# Substitutions in a minibinder against a cyclic nucleotide-binding domain-containing protein

The target was a cyclic nucleotide-binding domain-containing protein from unclassified Chloroflexota.

Target sequence: MPTTSIDFLKRVSMFEDLDQKSLEAIANAAVEQRYEPGQDIVRQGDTGVGAFIIRSGKVDVLQDRGGKETKIATLGPGDVFGEMALLDEFPRSATVRALEPTTALGIQRWHFRGILESHPQIALALLPMLTRRIRNAEHMLPEAARH

Starting binder sequence: SAEELKAEERKLIPQWIDTLFAIMKAVFAIQHDVKIWLKAGGKDPKLQKIAWDSQHSVPYNAREFQKVAAKYNAVKKAMQ

The two are predicted to dock like this:
């Protein structure tokens, strides 16, 4: 059963406060994918179509600056990348490349949207979390900048 | 009529989800810009302004979400 999949889904920032039932609905949209060492999971500049949660393995995050790939991070189990691609067609800001055999859960934007459209109660459950994050961000900014 | 109510429901659900996505995008932009500002030491006034400016779309999108949610709830009630 996908109990471990649900634990990994909680790592996605926008899903962290969803209840078990909502996470189970989203888990039905998640597709496990396997990548071999050296394989690019996403490439910088490509249109993003979804988010990924790493279940096992290890990946490098690489950014091309002036024709040279620079490693900016290494990600492992439980790490999330591409979360903004669930919301819109943003270009990928970096390449993510498997360093070893890697398994990741992929959630595509069109499928996530379809789940929200068929389960509107999940969309309602996201709103209080979003409001709280806005308030927290406002409190982190100096008062002068808030004008 | 029941047919008119079903058509209104079909129209409203995508609109409602669109406003939710706009809110989520705004929240993620705020979080991203605040993280960049803090990572640079929390004192760069250009980064501070960018983080503050990214908050401007949230009240509008929240009002649109509530308006579409109210219409959706009214249609669902009428279909009972």
């Amino acid at each position: 059963m996908p109990t471990t999949s649900i634990d990994f889904l909680k790592r996605v920032s926008m899903f962290e406060d969803l209840d078990q039932k909502s996470l189970e609905a989203i888990a039905n949209a998640a597709v496990e994918q396997r990548y071999e060492p050296g394989q690019d999971i996403v490439r910088q500049g490509d249109t993003g179509v979804g988010a990924f949660i790493i279940r096992s393995g290890k990946v490098d995050v690489l950014q091309d600056r002036g024709g040279k790939e620079t490693k900016i991070a290494t990600l492992g189990p439980g790490d999330v990348f591409g979360e903004m691609a669930l919301l819109d067609e943003f270009p990928r800001s970096a390449t993510v490349r498997a360093l070893e055999p890697t398994t990741a859960l992929g959630i595509q934007r069109w499928h996530f949207r379809g789940i929200l459209e068929s389960h509107p109660q999940i969309a309602l459950a996201l709103l209080p979390m979003l409001t709280r994050r806005i308030r927290n961000a406002e409190h982190m900014l100096p008062e002068a900048a808030r004008h | 009529s029941a047919e008119e109510l079903k058509a209104e429901e079909r129209k409203l659900i995508p609109q409602w989800i669109d406003t939710l996505f706009a809110i989520m995008k705004a929240v993620f932009a705020i979080q991203h810009d605040v993280k960049i500002w803090l990572k640079a030491g929390g004192k760069d006034p250009k980064l501070q302004k960018i983080a503050w400016d990214s908050q401007h779309s949230v009240p509008y999108n929240a009002r649109e979400f509530q308006k579409v949610a109210a219409k959706y709830n009214a249609v669902k009630k009428a279909m009972q």

All structures and outcomes described here were computed, and none rests on a binding measurement.

## Gln55Leu and Pro59Lys

The first mutant changed two residues in the binder's second helix: Gln55, which lay against target Glu138, and Pro59, which had no steady partner. The Gln55Leu/Pro59Lys variant was predicted to bind better and became the parent, the design on which further substitutions were made.

Leu55 still met Glu138, while Lys59 formed a salt bridge with it. Binder Met24 and Lys25 also gained contact with target Leu126 and Met84, respectively. The charge pair plausibly helped, although this comparison could not divide the credit.

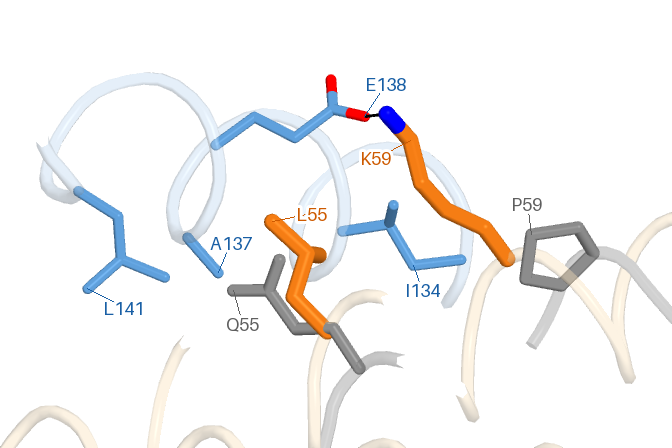
Gln55Leu and Pro59Lys near target Ile134, Ala137, Glu138 and Leu141, with old side chains gray, new ones orange and target residues blue. The close-ups each come from a single predicted structure, whose polar contacts are dashed; the text goes by what most predictions agree on, which may be fewer bonds.

## Ile17Tyr

Ile17, in the binder's first helix, nestled against target Arg113, Leu116 and Glu117. Taken on its own, Ile17Tyr appeared to disfavor predicted binding strongly and was discarded. The mutant could not be placed reliably on the target. A long phenolic side chain may have been too large for a site that accommodated isoleucine.

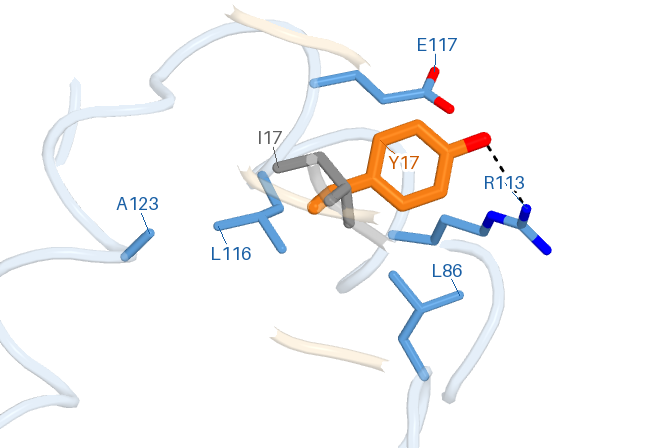
Ile17Tyr among target Leu86, Arg113, Leu116, Glu117 and Ala123.

## Gln15Glu

Gln15, also in the binder's first helix, had no lasting contact with the target. With Gln15Glu, predicted binding was essentially unaffected, and the parent stayed. Glutamate found no partner either, suggesting that its charge lay too far from the interface to matter.

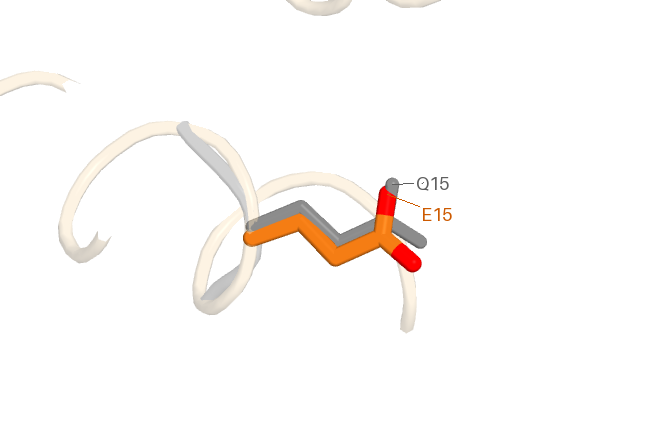
Gln15Glu, with no target residue near enough to be drawn.

## Phe21Ile

Binder Phe21 reached from the first helix to target Leu87, Phe112, Arg113 and Leu116. The Phe21Ile variant brought no clear gain or loss in modelled binding and was not adopted. Of those partners, Ile21 retained only Leu87, so a smaller hydrocarbon side chain apparently sufficed.

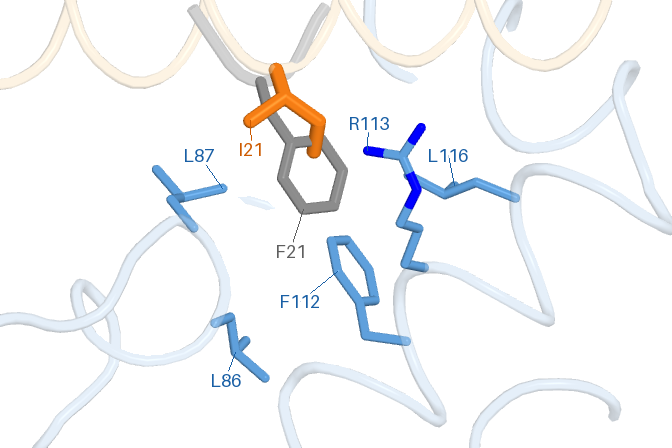
Phe21Ile beside target Leu86, Leu87, Phe112, Arg113 and Leu116.

## Leu20Phe and Tyr72Phe

Leu20 in the binder's first helix rested on target Ala123, while Tyr72 in the second grazed target Pro120. Taken together, Leu20Phe and Tyr72Phe appeared neutral for predicted binding, and neither was kept.

Phe20 spread across target Leu116, Ala123, Leu126, Leu127 and Leu130, whereas Phe72 had no steady partner. Losses elsewhere, including binder Trp16 against target Leu124 and binder Met24 against target Leu126, may have offset the broader packing.

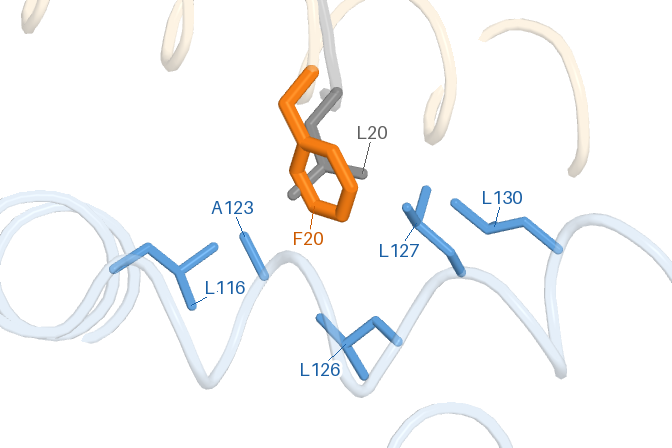
Leu20Phe among target Leu116, Ala123, Leu126, Leu127 and Leu130.

## Lys59Met

The parent's Lys59 formed the salt bridge to target Glu138. With Lys59Met, computed binding suffered, so lysine stayed. No dependable model of the complex emerged. Methionine offers similar reach without the charge, which suggested that the positive charge was what made lysine useful.

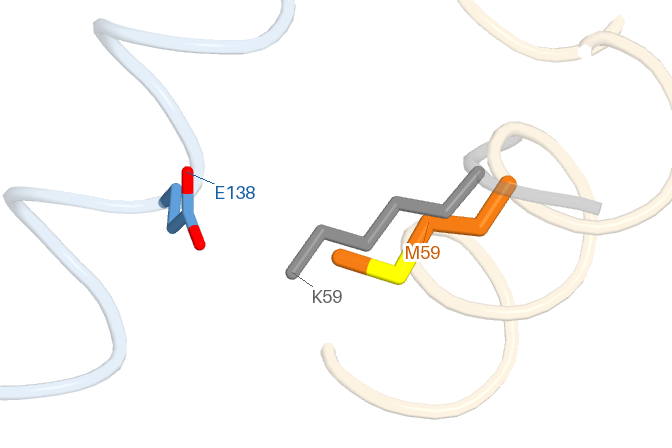
Lys59Met opposite target Glu138.

## Val34Phe

Val34, late in the binder's first helix, touched target Met140 and Leu141. The Val34Phe variant was predicted to bind worse and was dropped. Its placement was uncertain, but an aromatic ring may have crowded a hydrophobic contact suited to compact valine.

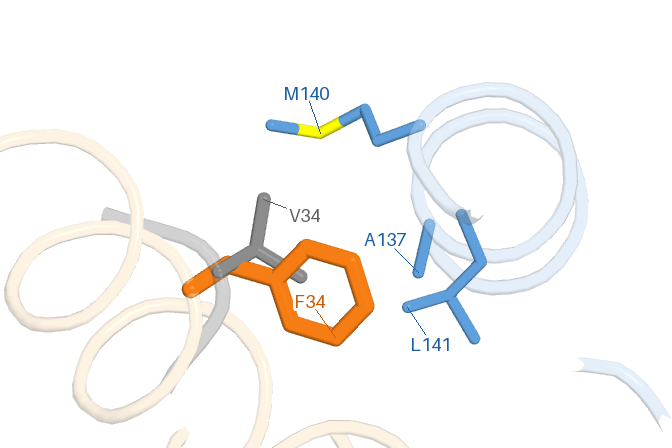
Val34Phe near target Ala137, Met140 and Leu141.

## Tyr72His

Binder Tyr72 made only glancing contact with target Pro120. By itself, Tyr72His appeared binding-neutral in the prediction and was not carried forward. His72 had no persistent partner, while binder Met24 gained target Met14. The tyrosine's marginal contact probably contributed little in this parent.

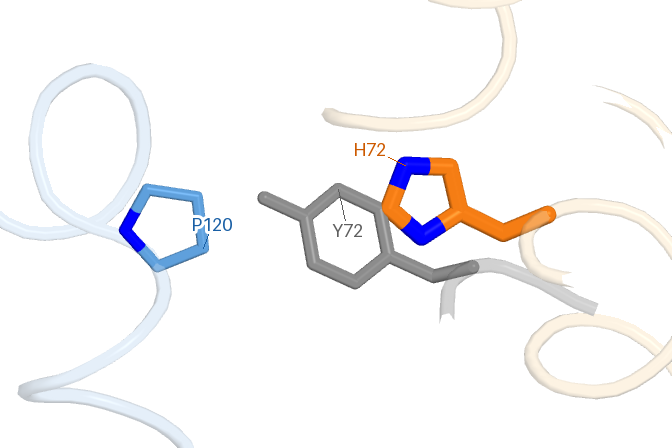
Tyr72His near target Pro120.

## Phe21Ser

This substitution returned to binder Phe21 and its contacts with target Leu87, Phe112, Arg113 and Leu116. With Phe21Ser, predicted binding suffered greatly, and the parent was retained. The mutant had no trustworthy bound arrangement. Since isoleucine had been tolerated, the likely problem was that small, polar serine left a hydrophobic patch uncovered.

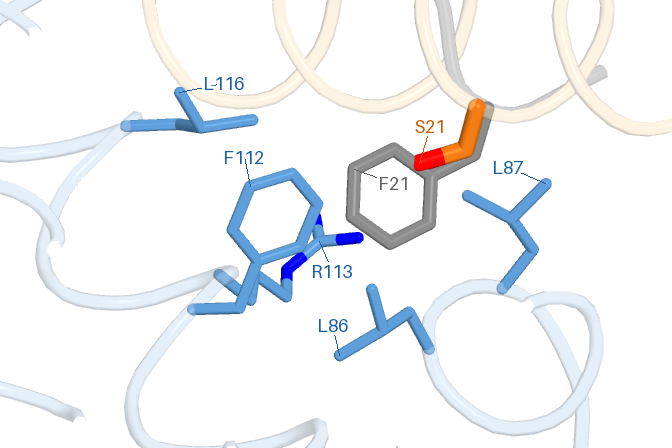
Phe21Ser, laid onto the parent's pose, beside target Leu86, Leu87, Phe112, Arg113 and Leu116.

## Ile17Trp

Binder Ile17, lying against target Arg113, Leu116 and Glu117, was next replaced by tryptophan. The Ile17Trp variant was set aside, with weaker predicted binding. Its contacts could not be established. Both aromatic replacements were consistent with a poor fit for rings here, although size alone could not explain why tyrosine fared worse.

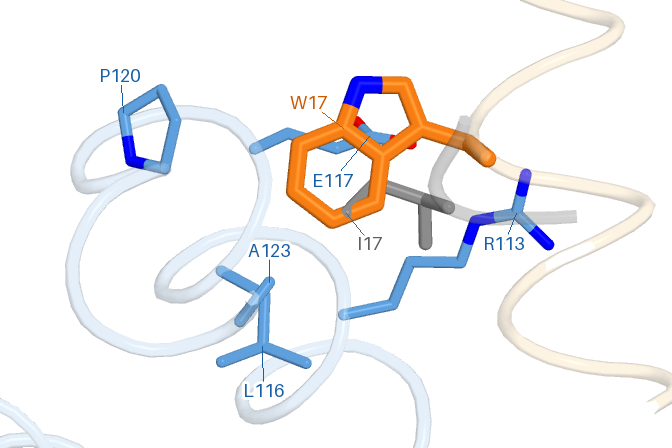
Ile17Trp among target Arg113, Leu116, Glu117, Pro120 and Ala123.

## Trp52Val

In the parent's second helix, Trp52 leaned on target Leu141. Taken on its own, Trp52Val appeared to favor predicted binding, and this mutant became the parent.

Val52 kept Leu141 and added target Ala145, although binder Ala51 lost Leu141 and binder Lys25 lost target Met84. The smaller side chain may have fitted more easily against the target's C-terminal stretch.

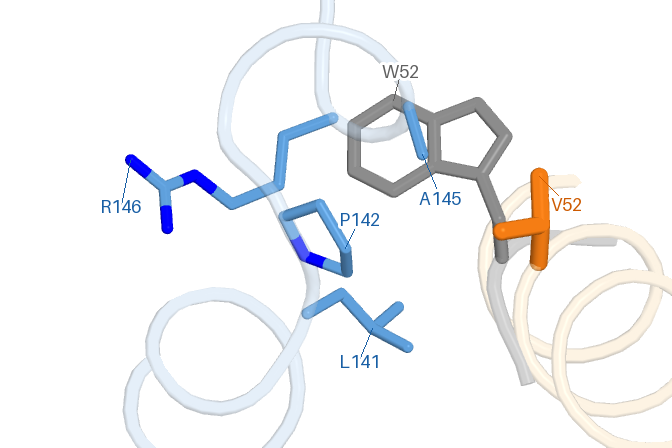
Trp52Val beside target Leu141, Pro142, Ala145 and Arg146.

## Asp18Ser

Asp18, in the binder's first helix, formed a salt bridge with target Arg113. In the case of Asp18Ser, modelled binding was little affected, and aspartate remained. Ser18 made a hydrogen bond to the same arginine, which apparently substituted adequately for the charge pair.

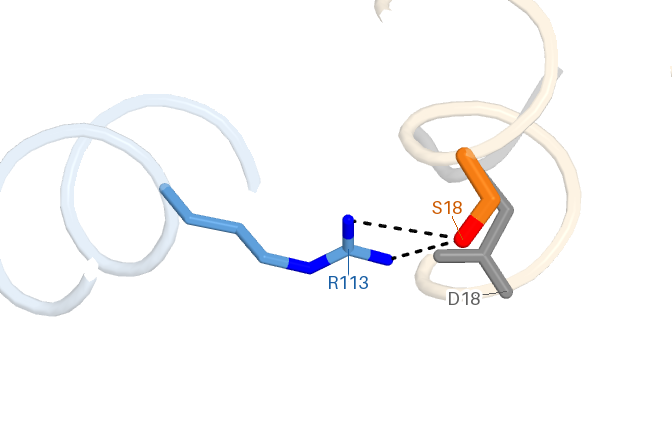
Asp18Ser opposite target Arg113.

## Lys25Met

Lys25, midway along the binder's first helix, lay against target Leu87 and formed a salt bridge with Asp88 in the adjoining loop. The Lys25Met variant offered neither gain nor loss in predicted binding and was not kept.

Met25 touched target Met84, Leu87, Asp88 and Phe90, and binder Met24 gained target Met14. Wider nonpolar contact may have compensated for the missing salt bridge.

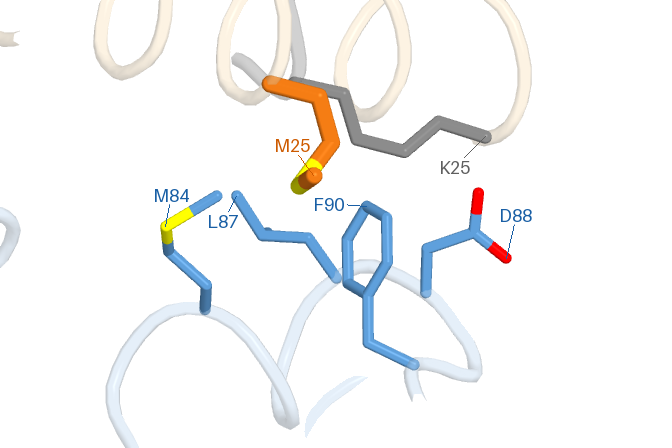
Lys25Met among target Met84, Leu87, Asp88 and Phe90.

## Phe28Asn

Phe28, in the binder's first helix, covered target Met14, Glu83, Met84 and Leu87. In isolation, Phe28Asn appeared to disfavor computed binding and was rejected.

Asn28 kept only Met84. Binder Met24 also lost target Leu126, and binder Gln31 lost its hydrogen bond to target Arg133. A polar amide was probably a poor match for this largely nonpolar surface.

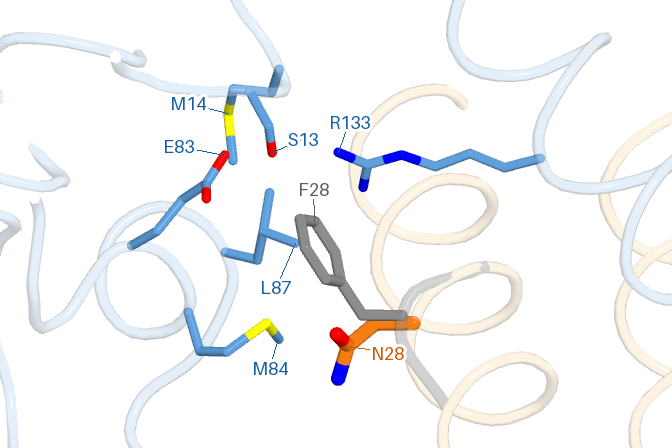
Phe28Asn near target Met14, Glu83, Met84, Leu87 and Arg133.

## Ile23Leu

Ile23, in the binder's first helix, only brushed target Leu130. With Ile23Leu, predicted binding improved, giving a new parent. Leu23 lightly touched target Ile134, and binder Met24 gained target Met14. These small changes did not clearly explain the result, though leucine's greater helix propensity may have contributed.

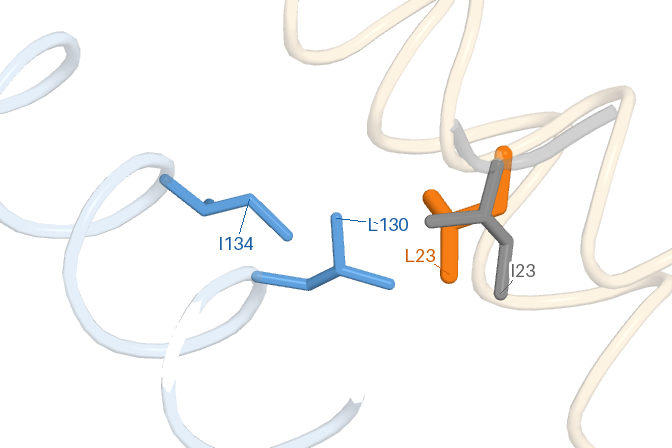
Ile23Leu beside target Leu130 and Ile134.

## Gln31Tyr and Trp37Tyr

In the binder's first helix, Gln31 lay against target Arg133 and hydrogen-bonded to it, while Trp37 covered target Met140, Leu141 and Pro142. The Gln31Tyr/Trp37Tyr variant was predicted to bind far worse and was dropped.

Tyr31 touched Arg133 without the hydrogen bond, and Tyr37 no longer reached Met140. Binder Trp16 and Gln48 also lost target Ala123 and Pro142, respectively. Either substitution, or both, could have been responsible.

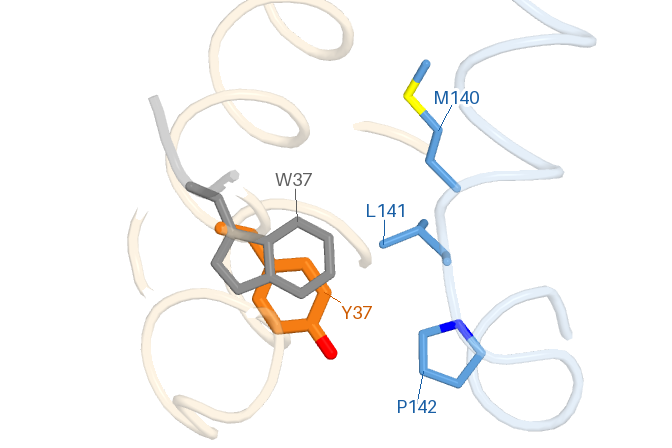
Trp37Tyr beside target Met140, Leu141 and Pro142.

## Leu20Ile

Binder Leu20, resting on target Ala123, was exchanged for its isomer. Taken alone, Leu20Ile appeared to disfavor modelled binding, so leucine stayed.

Ile20 still met Ala123, while binder Leu23 gained target Leu130 and binder Met24 lost target Met14. The contacts offered no clear explanation. Branching next to the backbone, absent from both leucine and the tolerated phenylalanine, may have suited this helical position poorly.

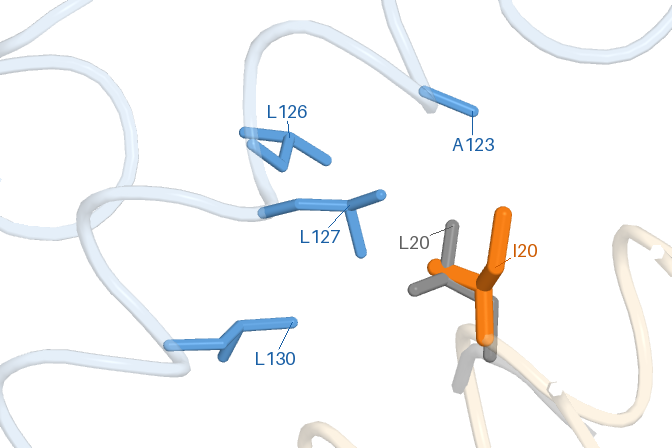
Leu20Ile near target Ala123, Leu126, Leu127 and Leu130.

## Trp16Leu

Trp16, in the binder's first helix, lay across target Pro120, Ala123 and Leu124. With Trp16Leu, computed binding improved, and the mutant became the parent.

Leu16 retained Ala123 and Leu124. Binder Ile13 switched from target Glu117 to Pro120, and binder Phe65 gained Leu124, although binder Pro14 lost its backbone hydrogen bond to target Arg113. Removing the bulky indole may have let neighboring hydrophobic groups settle onto the target.

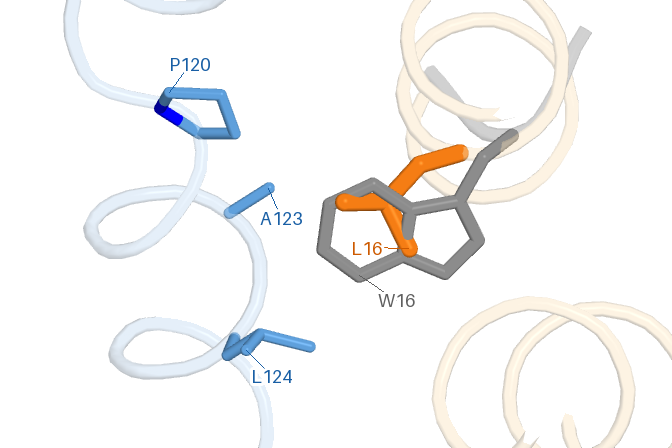
Trp16Leu beside target Pro120, Ala123 and Leu124.

## Phe28Ile

In this parent, Phe28 contacted target Glu83, Met84 and Leu87. The Phe28Ile variant showed no clear gain or loss in predicted binding and was not adopted. Ile28 kept only Met84, as asparagine had in an earlier parent. Their different outcomes suggested that nonpolar character mattered more than breadth of contact.

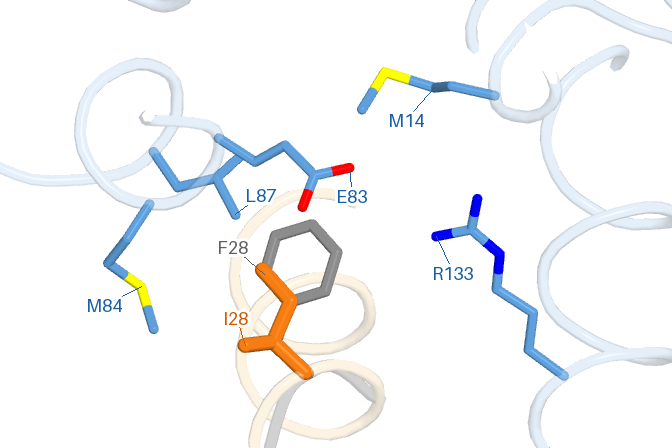
Phe28Ile near target Met14, Glu83, Met84, Leu87 and Arg133.

## The final design and the target's preferences

The best design combined Trp16Leu, Ile23Leu, Trp52Val, Gln55Leu and Pro59Lys. It was predicted to bind far better than the start, with a confidently modelled interface.

Final binder sequence: SAEELKAEERKLIPQLIDTLFALMKAVFAIQHDVKIWLKAGGKDPKLQKIAVDSLHSVKYNAREFQKVAAKYNAVKKAMQ

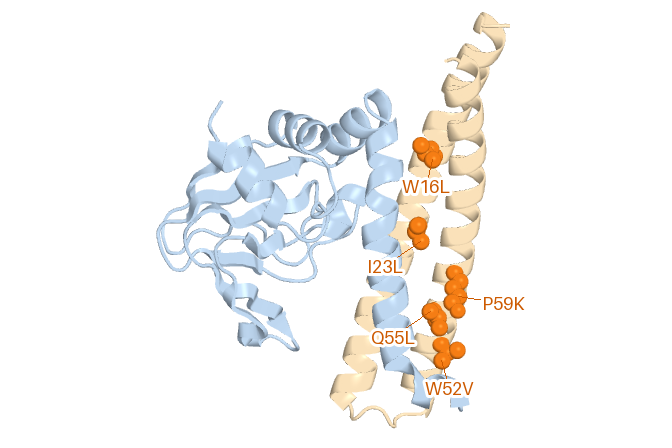
The final complex, with the target pale blue, the binder pale orange and side chains that differ from the start as orange spheres.

The predictions favored a long hydrophobic face on the binder's first helix, covering target residues that included Met84, Leu87, Leu116, Ala123, Leu130 and Leu141. Binder positions 21 and 28 needed substantial nonpolar side chains, with either phenylalanine or isoleucine serving. Isoleucine was preferred at 17, valine at 34, and leucine at 16, 20 and 23. Binder Met24 and Val27 also belonged to this face but were never varied. On the second helix, valine was favored over tryptophan at 52, although it had no steady contact in the final complex.

Among polar contacts, the predictions most clearly supported a positive charge at binder position 59, opposite target Glu138. The salt bridges from binder positions 18 and 25 could be traded for a hydrogen bond and broader packing, respectively. The binder changes to avoid were aromatic rings at 17 or 34, small polar residues at 21 or 28, isoleucine at 20, loss of the charge at 59, and joint replacement of Gln31 and Trp37 with tyrosine.